# Nanobody substitutions against a FeoA domain-containing protein

The starting design is a 117-residue nanobody (VHH) that sits against strands and neighbouring loops of a FeoA domain-containing protein from Thermodesulforhabdus norvegica, using all three CDRs and part of its framework. Every verdict on binding here comes from a computed score of a modelled structure, not from measurement.

Target sequence: MLMKDDNPKCGLFYESRGGSTSGREEVIPLSETKPGDQVRLVRLDGGRLMCARLAHMGLYPGVQVTVVSGGRGAPVIVRKGHSTISIGRGMSRKILVQKLNPS

Starting design: QVQLQESGGGLVQAGGSLRLSCKASGITISINTMTWYRQAPGKERELVALITTRGREYTVDSVKGRFTISRDNVQNTVYLEMNNLKPEDTAVYYCNALNARTLAEYWGQGTQVTVSS

The two are predicted to dock like this:
């Protein structure tokens, strides 16, 4: 039984259908990624305003990005296509990502 | 069918300890990211701790050093050890499973933790 919660959540769930597996997929907070990681956003654990801000920057479930930089206390910088996006530490802890090519 | 069953909540005095358990059936916890969330009345649900498929543990700063997540793959159970509890830790604690490959997601029913001063 799923948890009862009728408040709107911005976290659209990305479903990976019929795909092959690498056998070592891992889902972690964006704040715990390392430079060079290729990740897919899978869940945004924030309220409507946070998700609207992220969506305005092109960041929503299903989107793939490369982690450019980040560290303790620093913003996480990701690359989506030709753009780079700086995500504050607080937001990055609320974004769960699937590592696409785990090392 | 999948079920996550939390237990171990209750009333405890500030400074005390509790150990929460999340027994899973219908899924294998070692192929899921297992997460503890909590929600206090009138507040947003927040992530507390998670353990990845590779066994890496993450805890939020507000509970770092006080709470520890662990798992027992043989018993198919995830734990949250909570030490030095404070009134602000009062919340319903939920277990969450997210399959790292398929992204299928399941929630437990929650267990109440109440910390009195």
């Amino acid at each position: 039984m799923l948890m009862k919660d009728d408040n709107p959540k911005c976290g659209l769930f990305y479903e990976s259908r019929g795909g092959s597996t690498s056998g070592r997929e891992e889902v972690i907070p964006l704040s715990e990624t390392k430079p060079g990681d290729q990740v897919r956003l899978v869940r945004l654990d924030g309220g409507r305003l946070m998700c609207a801000r992220l969506a305005h920057m092109g960041l929503y479930p299903g989107v793939q990005v490369t982690v450019v930089s980040g560290g303790r206390g620093a913003p996480v910088i990701v690359r989506k296509g030709h753009s780079t996006i700086s995500i504050g530490r607080g937001m990055s802890r609320k974004i769960l990502v699937q590592k696409l090519n785990p090392s | 069918q999948v079920q996550l069953q939390e237990s171990g909540g209750g009333l405890v005095q500030a400074g005390g300890s509790l150990r929460l358990s999340c027994k899973a059936s219908g899924i294998t916890i070692s192929i899921n990211t297992m997460t503890w969330y909590r929600q206090a009345p009138g507040k947003e649900r927040e992530l507390v701790a998670l353990i990845t498929t590779r066994g890496r543990e993450y805890t939020v700063d507000s509970v770092k050093g006080r709470f520890t997540i662990s798992r027992d793959n043989v018993q198919n159970t995830v734990y949250l050890e909570m030490n030095n509890l404070k009134p602000e830790d009062t919340a319903v604690y939920y277990c969450n499973a997210l399959n790292a490959r398929t992204l299928a997601e399941y929630w437990g029913q929650g267990t109440q933790v109440t910390v009195s001063s």

Numbering is sequential along each chain rather than by an antibody scheme. Target residues are always labelled as such, and all others belong to the nanobody.

In CDR1, Thr33 hydrogen-bonds to the backbone of target Val27. In CDR2, Thr52, Arg54 and Arg56 gather around target Glu26, while Leu50 and Tyr58 rest on target Pro29 and Glu32, respectively. CDR3 sets Leu98 and Leu103 against a largely hydrophobic surface and pairs Glu105 with target Arg43. Tyr37, Asp61 and Trp107 add framework contacts.

Each mutant is made from, and compared with, the working design, meaning the best one so far.

## Methionine in place of Ala104, leucine in place of Glu105

With Met104 and Leu105, the nanobody is far less likely to bind, by the model. Ala104 has no stable contact, but Glu105 forms a salt bridge with target Arg43 that leucine cannot make. That loss is a plausible cause, although the mutant cannot be placed reliably and the two effects cannot be separated.

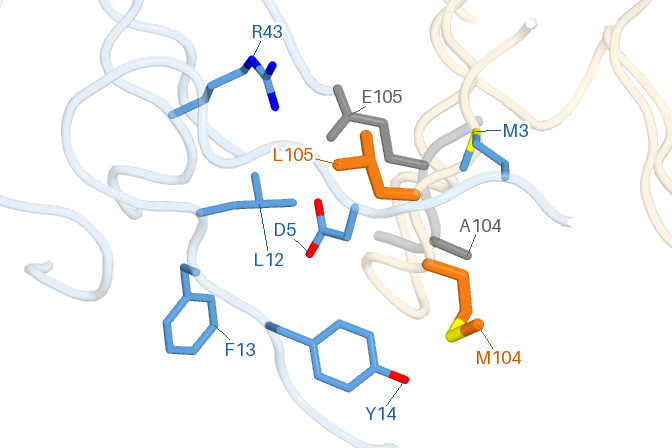
Leu105 and Met104 near target Leu12, Phe13 and Arg43, with old side chains gray, new ones orange and target residues blue. Each close-up shows one of several predicted models, with close polar atoms joined by dashes; the text counts only contacts that most of the models share.

## Glutamine in place of Leu103

Glutamine at 103 is predicted to impair binding. Leucine nestles against target Phe13, Tyr14, Val42 and Gln98. The mutant's position is uncertain, but a polar amide probably suits this mostly nonpolar patch poorly.

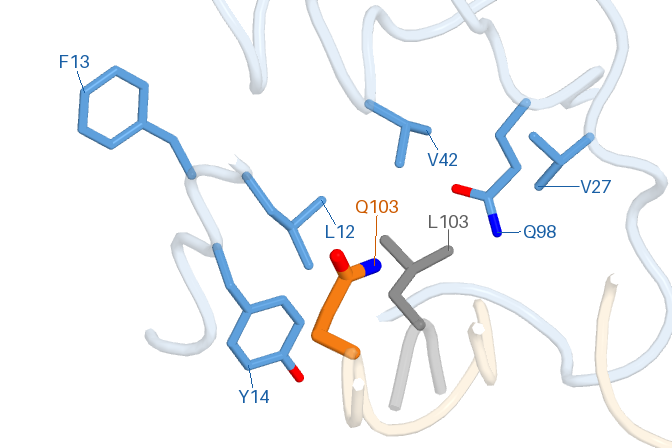
Glutamine in place of Leu103, with target Phe13, Tyr14, Val42 and Gln98.

## Phenylalanine in place of Thr33, isoleucine in place of Thr102

Predicted binding is greatly reduced with Phe33 and Ile102. Thr33 bonds to the backbone of target Val27, and Thr102 only grazes target Ser16. No dependable arrangement emerges for the mutant. A bulky ring may crowd the target strand, though either substitution could be responsible.

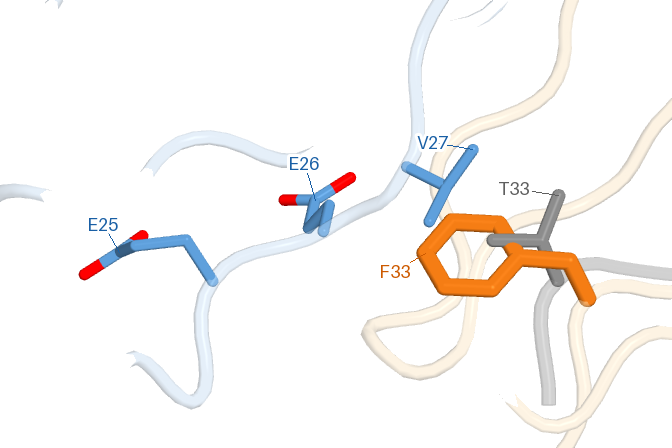
Phenylalanine in place of Thr33, with target Glu25, Glu26 and Val27.

## Isoleucine in place of Leu98

The Ile98 mutant is superior by the score and becomes the working design. Leucine lies against target Phe13 and Val27, whereas isoleucine merely brushes target Leu12, Val27, Arg43 and Leu96. Elsewhere, Thr33 gains packing against target Val27, Ala100 meets target Glu26, and Arg45 no longer lies near the like-charged target Arg43. The benefit may therefore come from how the whole interface settles.

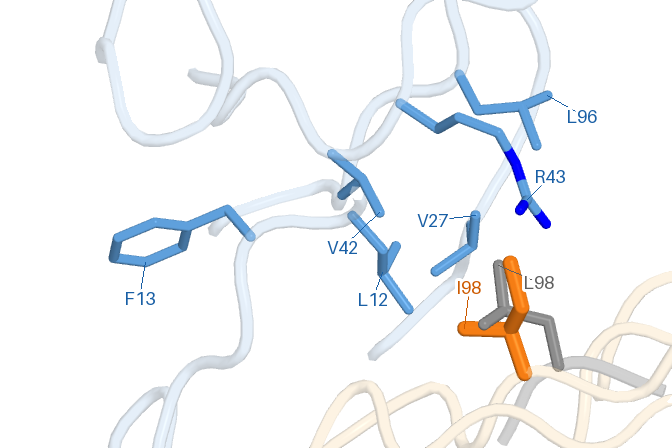
Isoleucine in place of Leu98, with target Leu12, Phe13, Val27 and Leu96.

## Serine in place of Thr52

Serine at 52 is predicted to improve binding and is carried forward. Both residues touch and hydrogen-bond to target Glu26, and Tyr58 now also reaches target Arg93. Shedding a methyl group while keeping the hydroxyl may let CDR2 fit more comfortably.

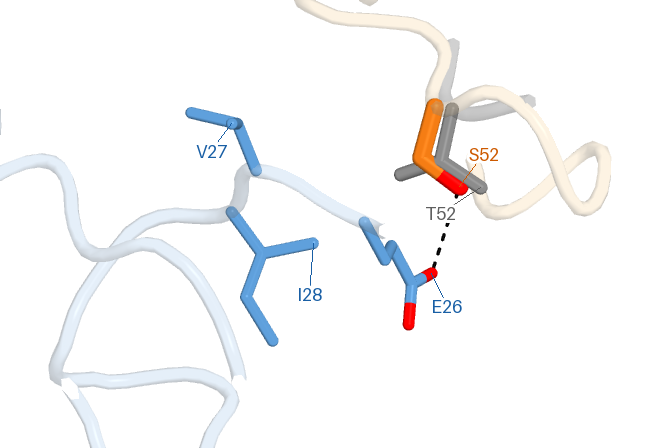
Serine in place of Thr52, with target Glu26, Val27 and Ile28.

## Histidine in place of Ser52, asparagine in place of Tyr58

Together, His52 and Asn58 are far inferior by the score. Histidine gives up serine's bond to target Glu26, instead touching target Ile28 and bonding to target Glu32. Asparagine keeps contact with target Pro29 and also bonds to target Glu32, but lacks tyrosine's reach to target Arg93. The salt bridge with target Glu26 passes from Arg56 to Arg54, and Thr53 loses its bond to the backbone of target Glu25. The new bonds apparently fail to make up for the disturbed network.

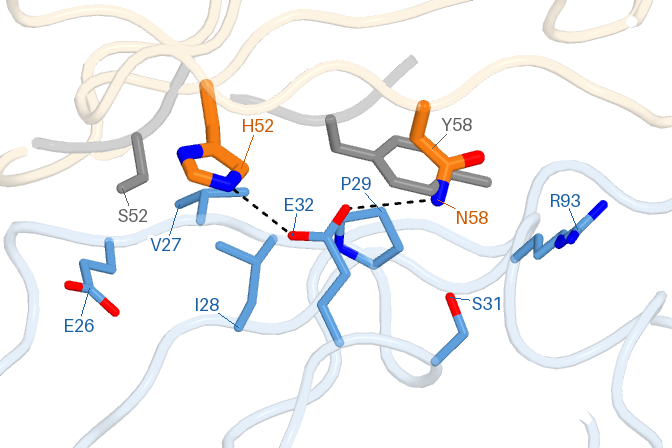
Asn58 and His52, with target Glu26, Ile28, Pro29, Glu32 and Arg93.

## Serine in place of Thr33, asparagine in place of Thr53

Predicted binding is improved with Ser33 and Asn53, and both join the working design. Each preserves its predecessor's hydrogen bond to the backbone, at target Val27 and Glu25 respectively. Leu50 gains contact with target Ile28, Ile98 with target Val27, and Leu103 with target Tyr14. This hydrophobic packing may outweigh the contacts lost by Ala100 and Arg101 with target Glu25, and by Glu105 with target Leu12.

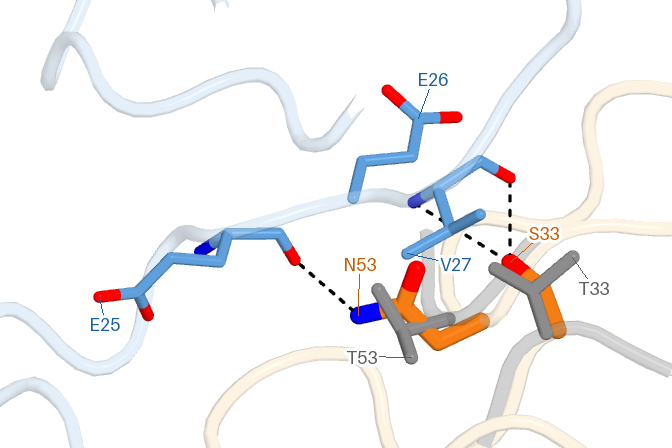
Asn53 and Ser33, with target Glu25, Glu26 and Val27.

## Histidine in place of Asn99

Histidine at 99 leaves predicted binding essentially unchanged and is not kept. Asparagine has no lasting partner, and histidine only skims target Val27, while Ile98 loses its packing there. Position 99 seems to contribute little.

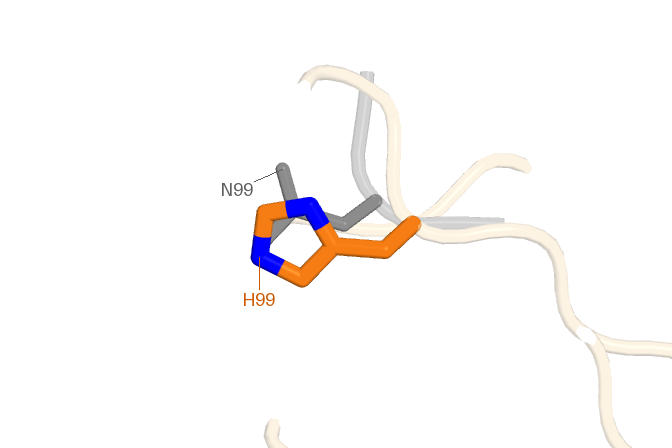
Histidine in place of Asn99, with no target residue close enough to draw.

## Threonine in place of Ser33

Restoring threonine is about equal by the score, so Ser33 stays. Either residue touches target Val27 and bonds to its backbone, although with threonine Leu50 loses contact with target Ile28. The tie suggests that Asn53 supplies most of the gain from the Ser33 and Asn53 pair.

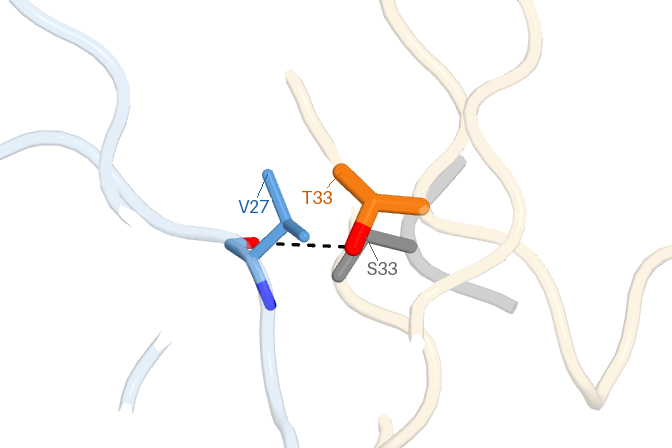
Threonine in place of Ser33, with target Val27.

## Histidine in place of Arg56

The His56 mutant is about as likely to bind, by the model, and Arg56 remains. Histidine still touches target Ile28 but exchanges the salt bridge with target Glu26 for a hydrogen bond to target Glu32. It also removes a positive charge near target Lys99, so gains and losses plausibly cancel.

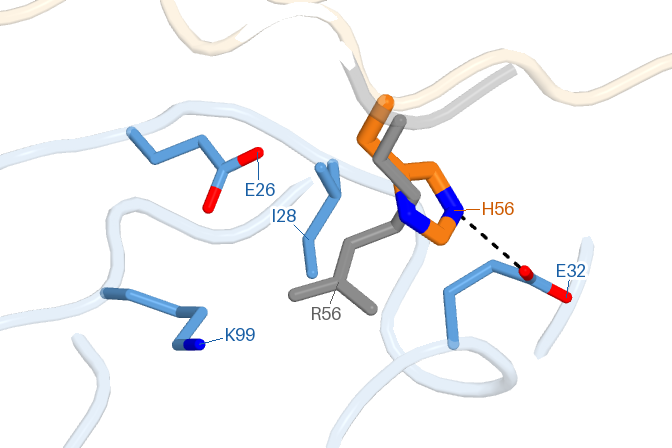
Histidine in place of Arg56, with target Glu26, Ile28, Glu32 and Lys99.

## Valine in place of Ser52, threonine in place of Glu105

Val52 with Thr105 is predicted to impair binding severely. Valine has no hydroxyl to offer target Glu26. Threonine touches target Leu12, forfeiting glutamate's contact with target Phe13 and its salt bridge with target Arg43. Losing both polar links probably matters, but their shares are unknown.

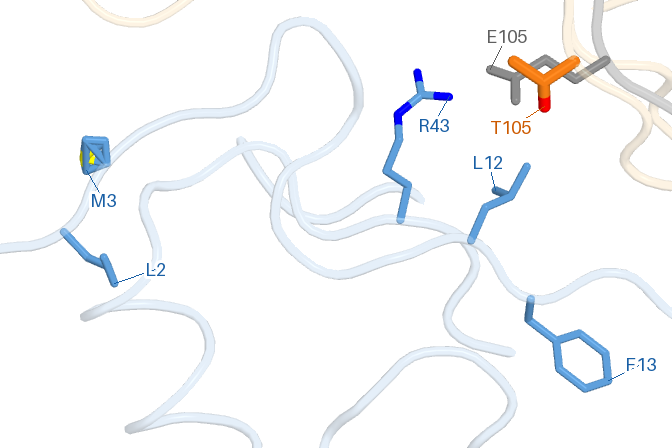
Threonine in place of Glu105, with target Leu12, Phe13 and Arg43.

## Glutamate in place of Ala104

Predicted binding is much the same with Glu104, which is not adopted. Alanine scarcely reaches target Glu15, and glutamate finds no consistent partner, suggesting a position that faces mostly solvent.

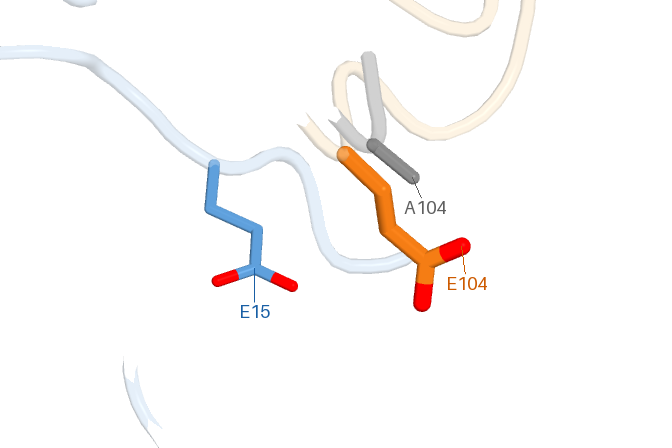
Glutamate in place of Ala104, with target Glu15.

## Valine in place of Leu50

Valine at 50 is inferior by the score. The shorter side chain meets target Pro29 instead of target Ile28. Although Leu47 gains contact with target Leu96, Arg56 parts from target Ile28 and Ile98 from target Val27. Leucine's extra length may help seat the nanobody along this strand.

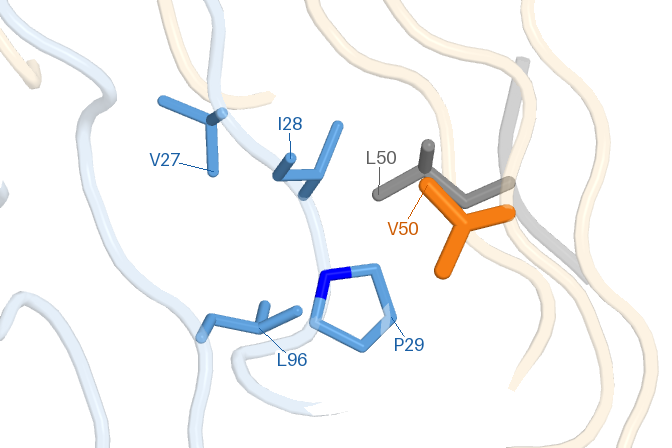
Valine in place of Leu50, with target Val27, Ile28, Pro29 and Leu96.

## Phenylalanine in place of Tyr58, alanine in place of Leu103

By the model, Phe58 with Ala103 makes the nanobody less likely to bind. Phenylalanine keeps tyrosine's contacts with target Pro29 and Glu32 and adds target Arg93. Alanine retains target Tyr14 and Val42 but falls short of target Ser16 and Gln98. Leu50 and Arg56 also leave target Ile28. The smaller residue at 103 is the likelier cause, though it is not tested alone.

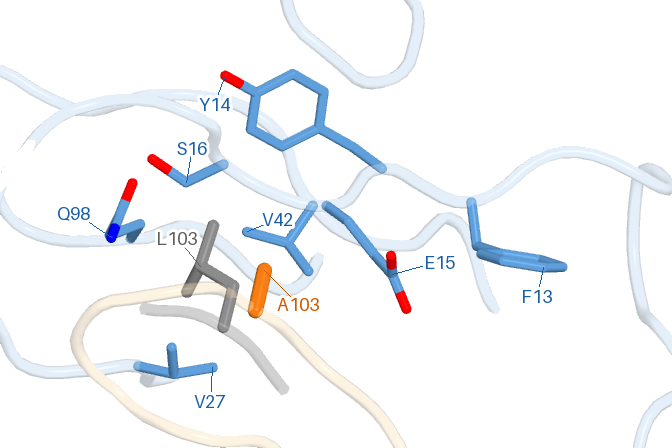
Alanine in place of Leu103, with target Tyr14, Ser16, Val42 and Gln98.

## Aspartate in place of Arg56, isoleucine in place of Leu103

Predicted binding is sharply reduced with Asp56 and Ile103. The model finds no convincing placement, so the new contacts are unknown. Aspartate could repel target Glu26, arginine's salt-bridge partner, while isoleucine's different branching might fit poorly against target Tyr14 and Val42.

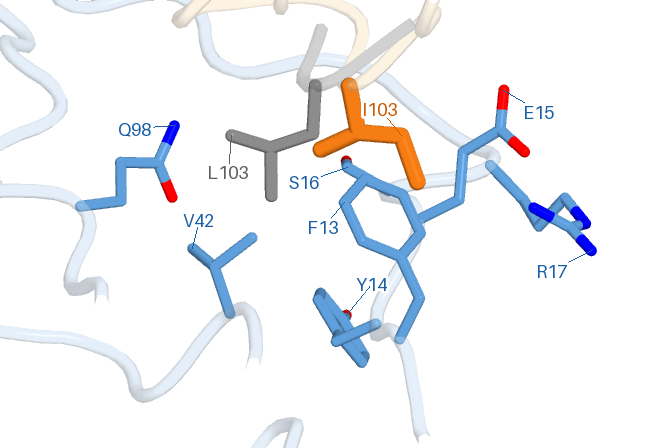
Isoleucine in place of Leu103, laid onto the working design's pose near target Tyr14, Val42 and Gln98.

## Phenylalanine in place of Asn53, lysine in place of Arg54

The mutant carrying Phe53 and Lys54 is far inferior by the score. Phenylalanine lies against target Arg24 and Glu26 but cannot reproduce asparagine's bond to the backbone of target Glu25. Lysine touches target Glu26 as arginine does, while Leu50 and Arg56 lose target Ile28. The missing hydrogen bond is a reasonable suspect, though lysine may contribute.

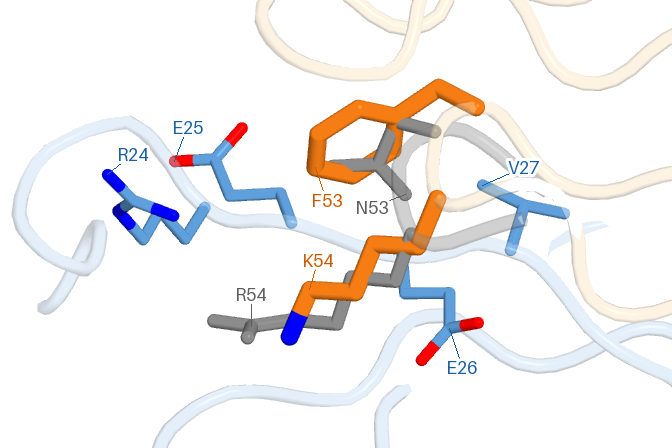
Phe53 and Lys54, with target Arg24, Glu25, Glu26 and Val27.

## Lysine in place of Leu50, glutamine in place of Tyr58

Lys50 and Gln58 together are predicted to impair binding greatly. Leucine covers target Ile28, and tyrosine covers target Pro29 and Glu32. The mutant has no trustworthy modelled position, but burying a charge and removing an aromatic ring could both undermine this packing.

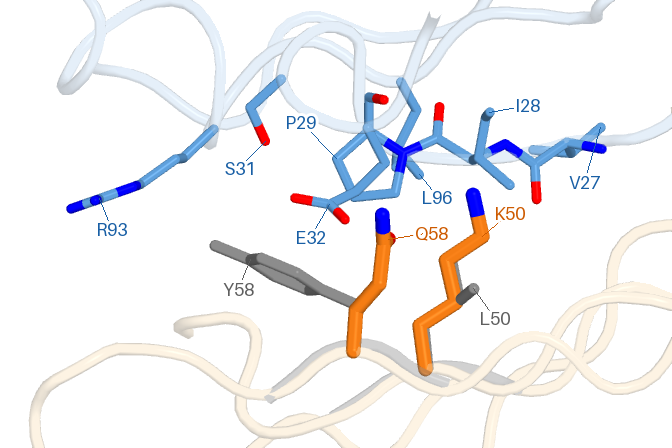
Gln58 and Lys50, laid onto the working design's pose near target Ile28, Pro29 and Glu32.

## The final design and what this target wants

The best design carries isoleucine in place of Leu98, serine in place of both Thr52 and Thr33, and asparagine in place of Thr53. It is far superior to the start by the score, and its interface is predicted with moderate confidence.

Final design: QVQLQESGGGLVQAGGSLRLSCKASGITISINSMTWYRQAPGKERELVALISNRGREYTVDSVKGRFTISRDNVQNTVYLEMNNLKPEDTAVYYCNAINARTLAEYWGQGTQVTVSS

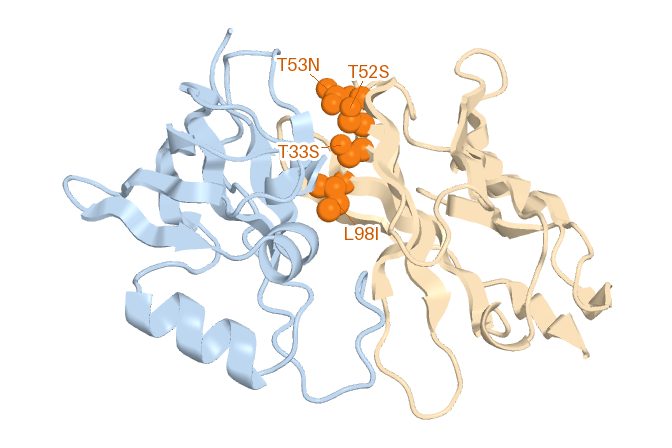
The final complex, with the target pale blue, the nanobody pale orange and side chains that differ from the start as orange spheres.

Along target Glu25 to Val27, the predictions favor compact hydrogen-bonding side chains: serine or threonine at nanobody position 33, serine at 52 and asparagine at 53. Around them they favor hydrophobic packing, with Leu50 on target Ile28, Ile98 on target Val27 and Leu103 against target Tyr14 and Val42. An aromatic ring at 58 and Glu105 opposite target Arg43 also appear worth keeping, although that evidence comes only from paired substitutions.

Positions 99 and 104 tolerate the replacements tried, and 56 accepts histidine. The predictions disfavor shortening Leu50 or making position 103 polar. With less certainty about individual causes, they also argue against bulky or nonpolar residues at 33, 52 and 53, a positive charge at 50, and a negative charge at 56 facing target Glu26.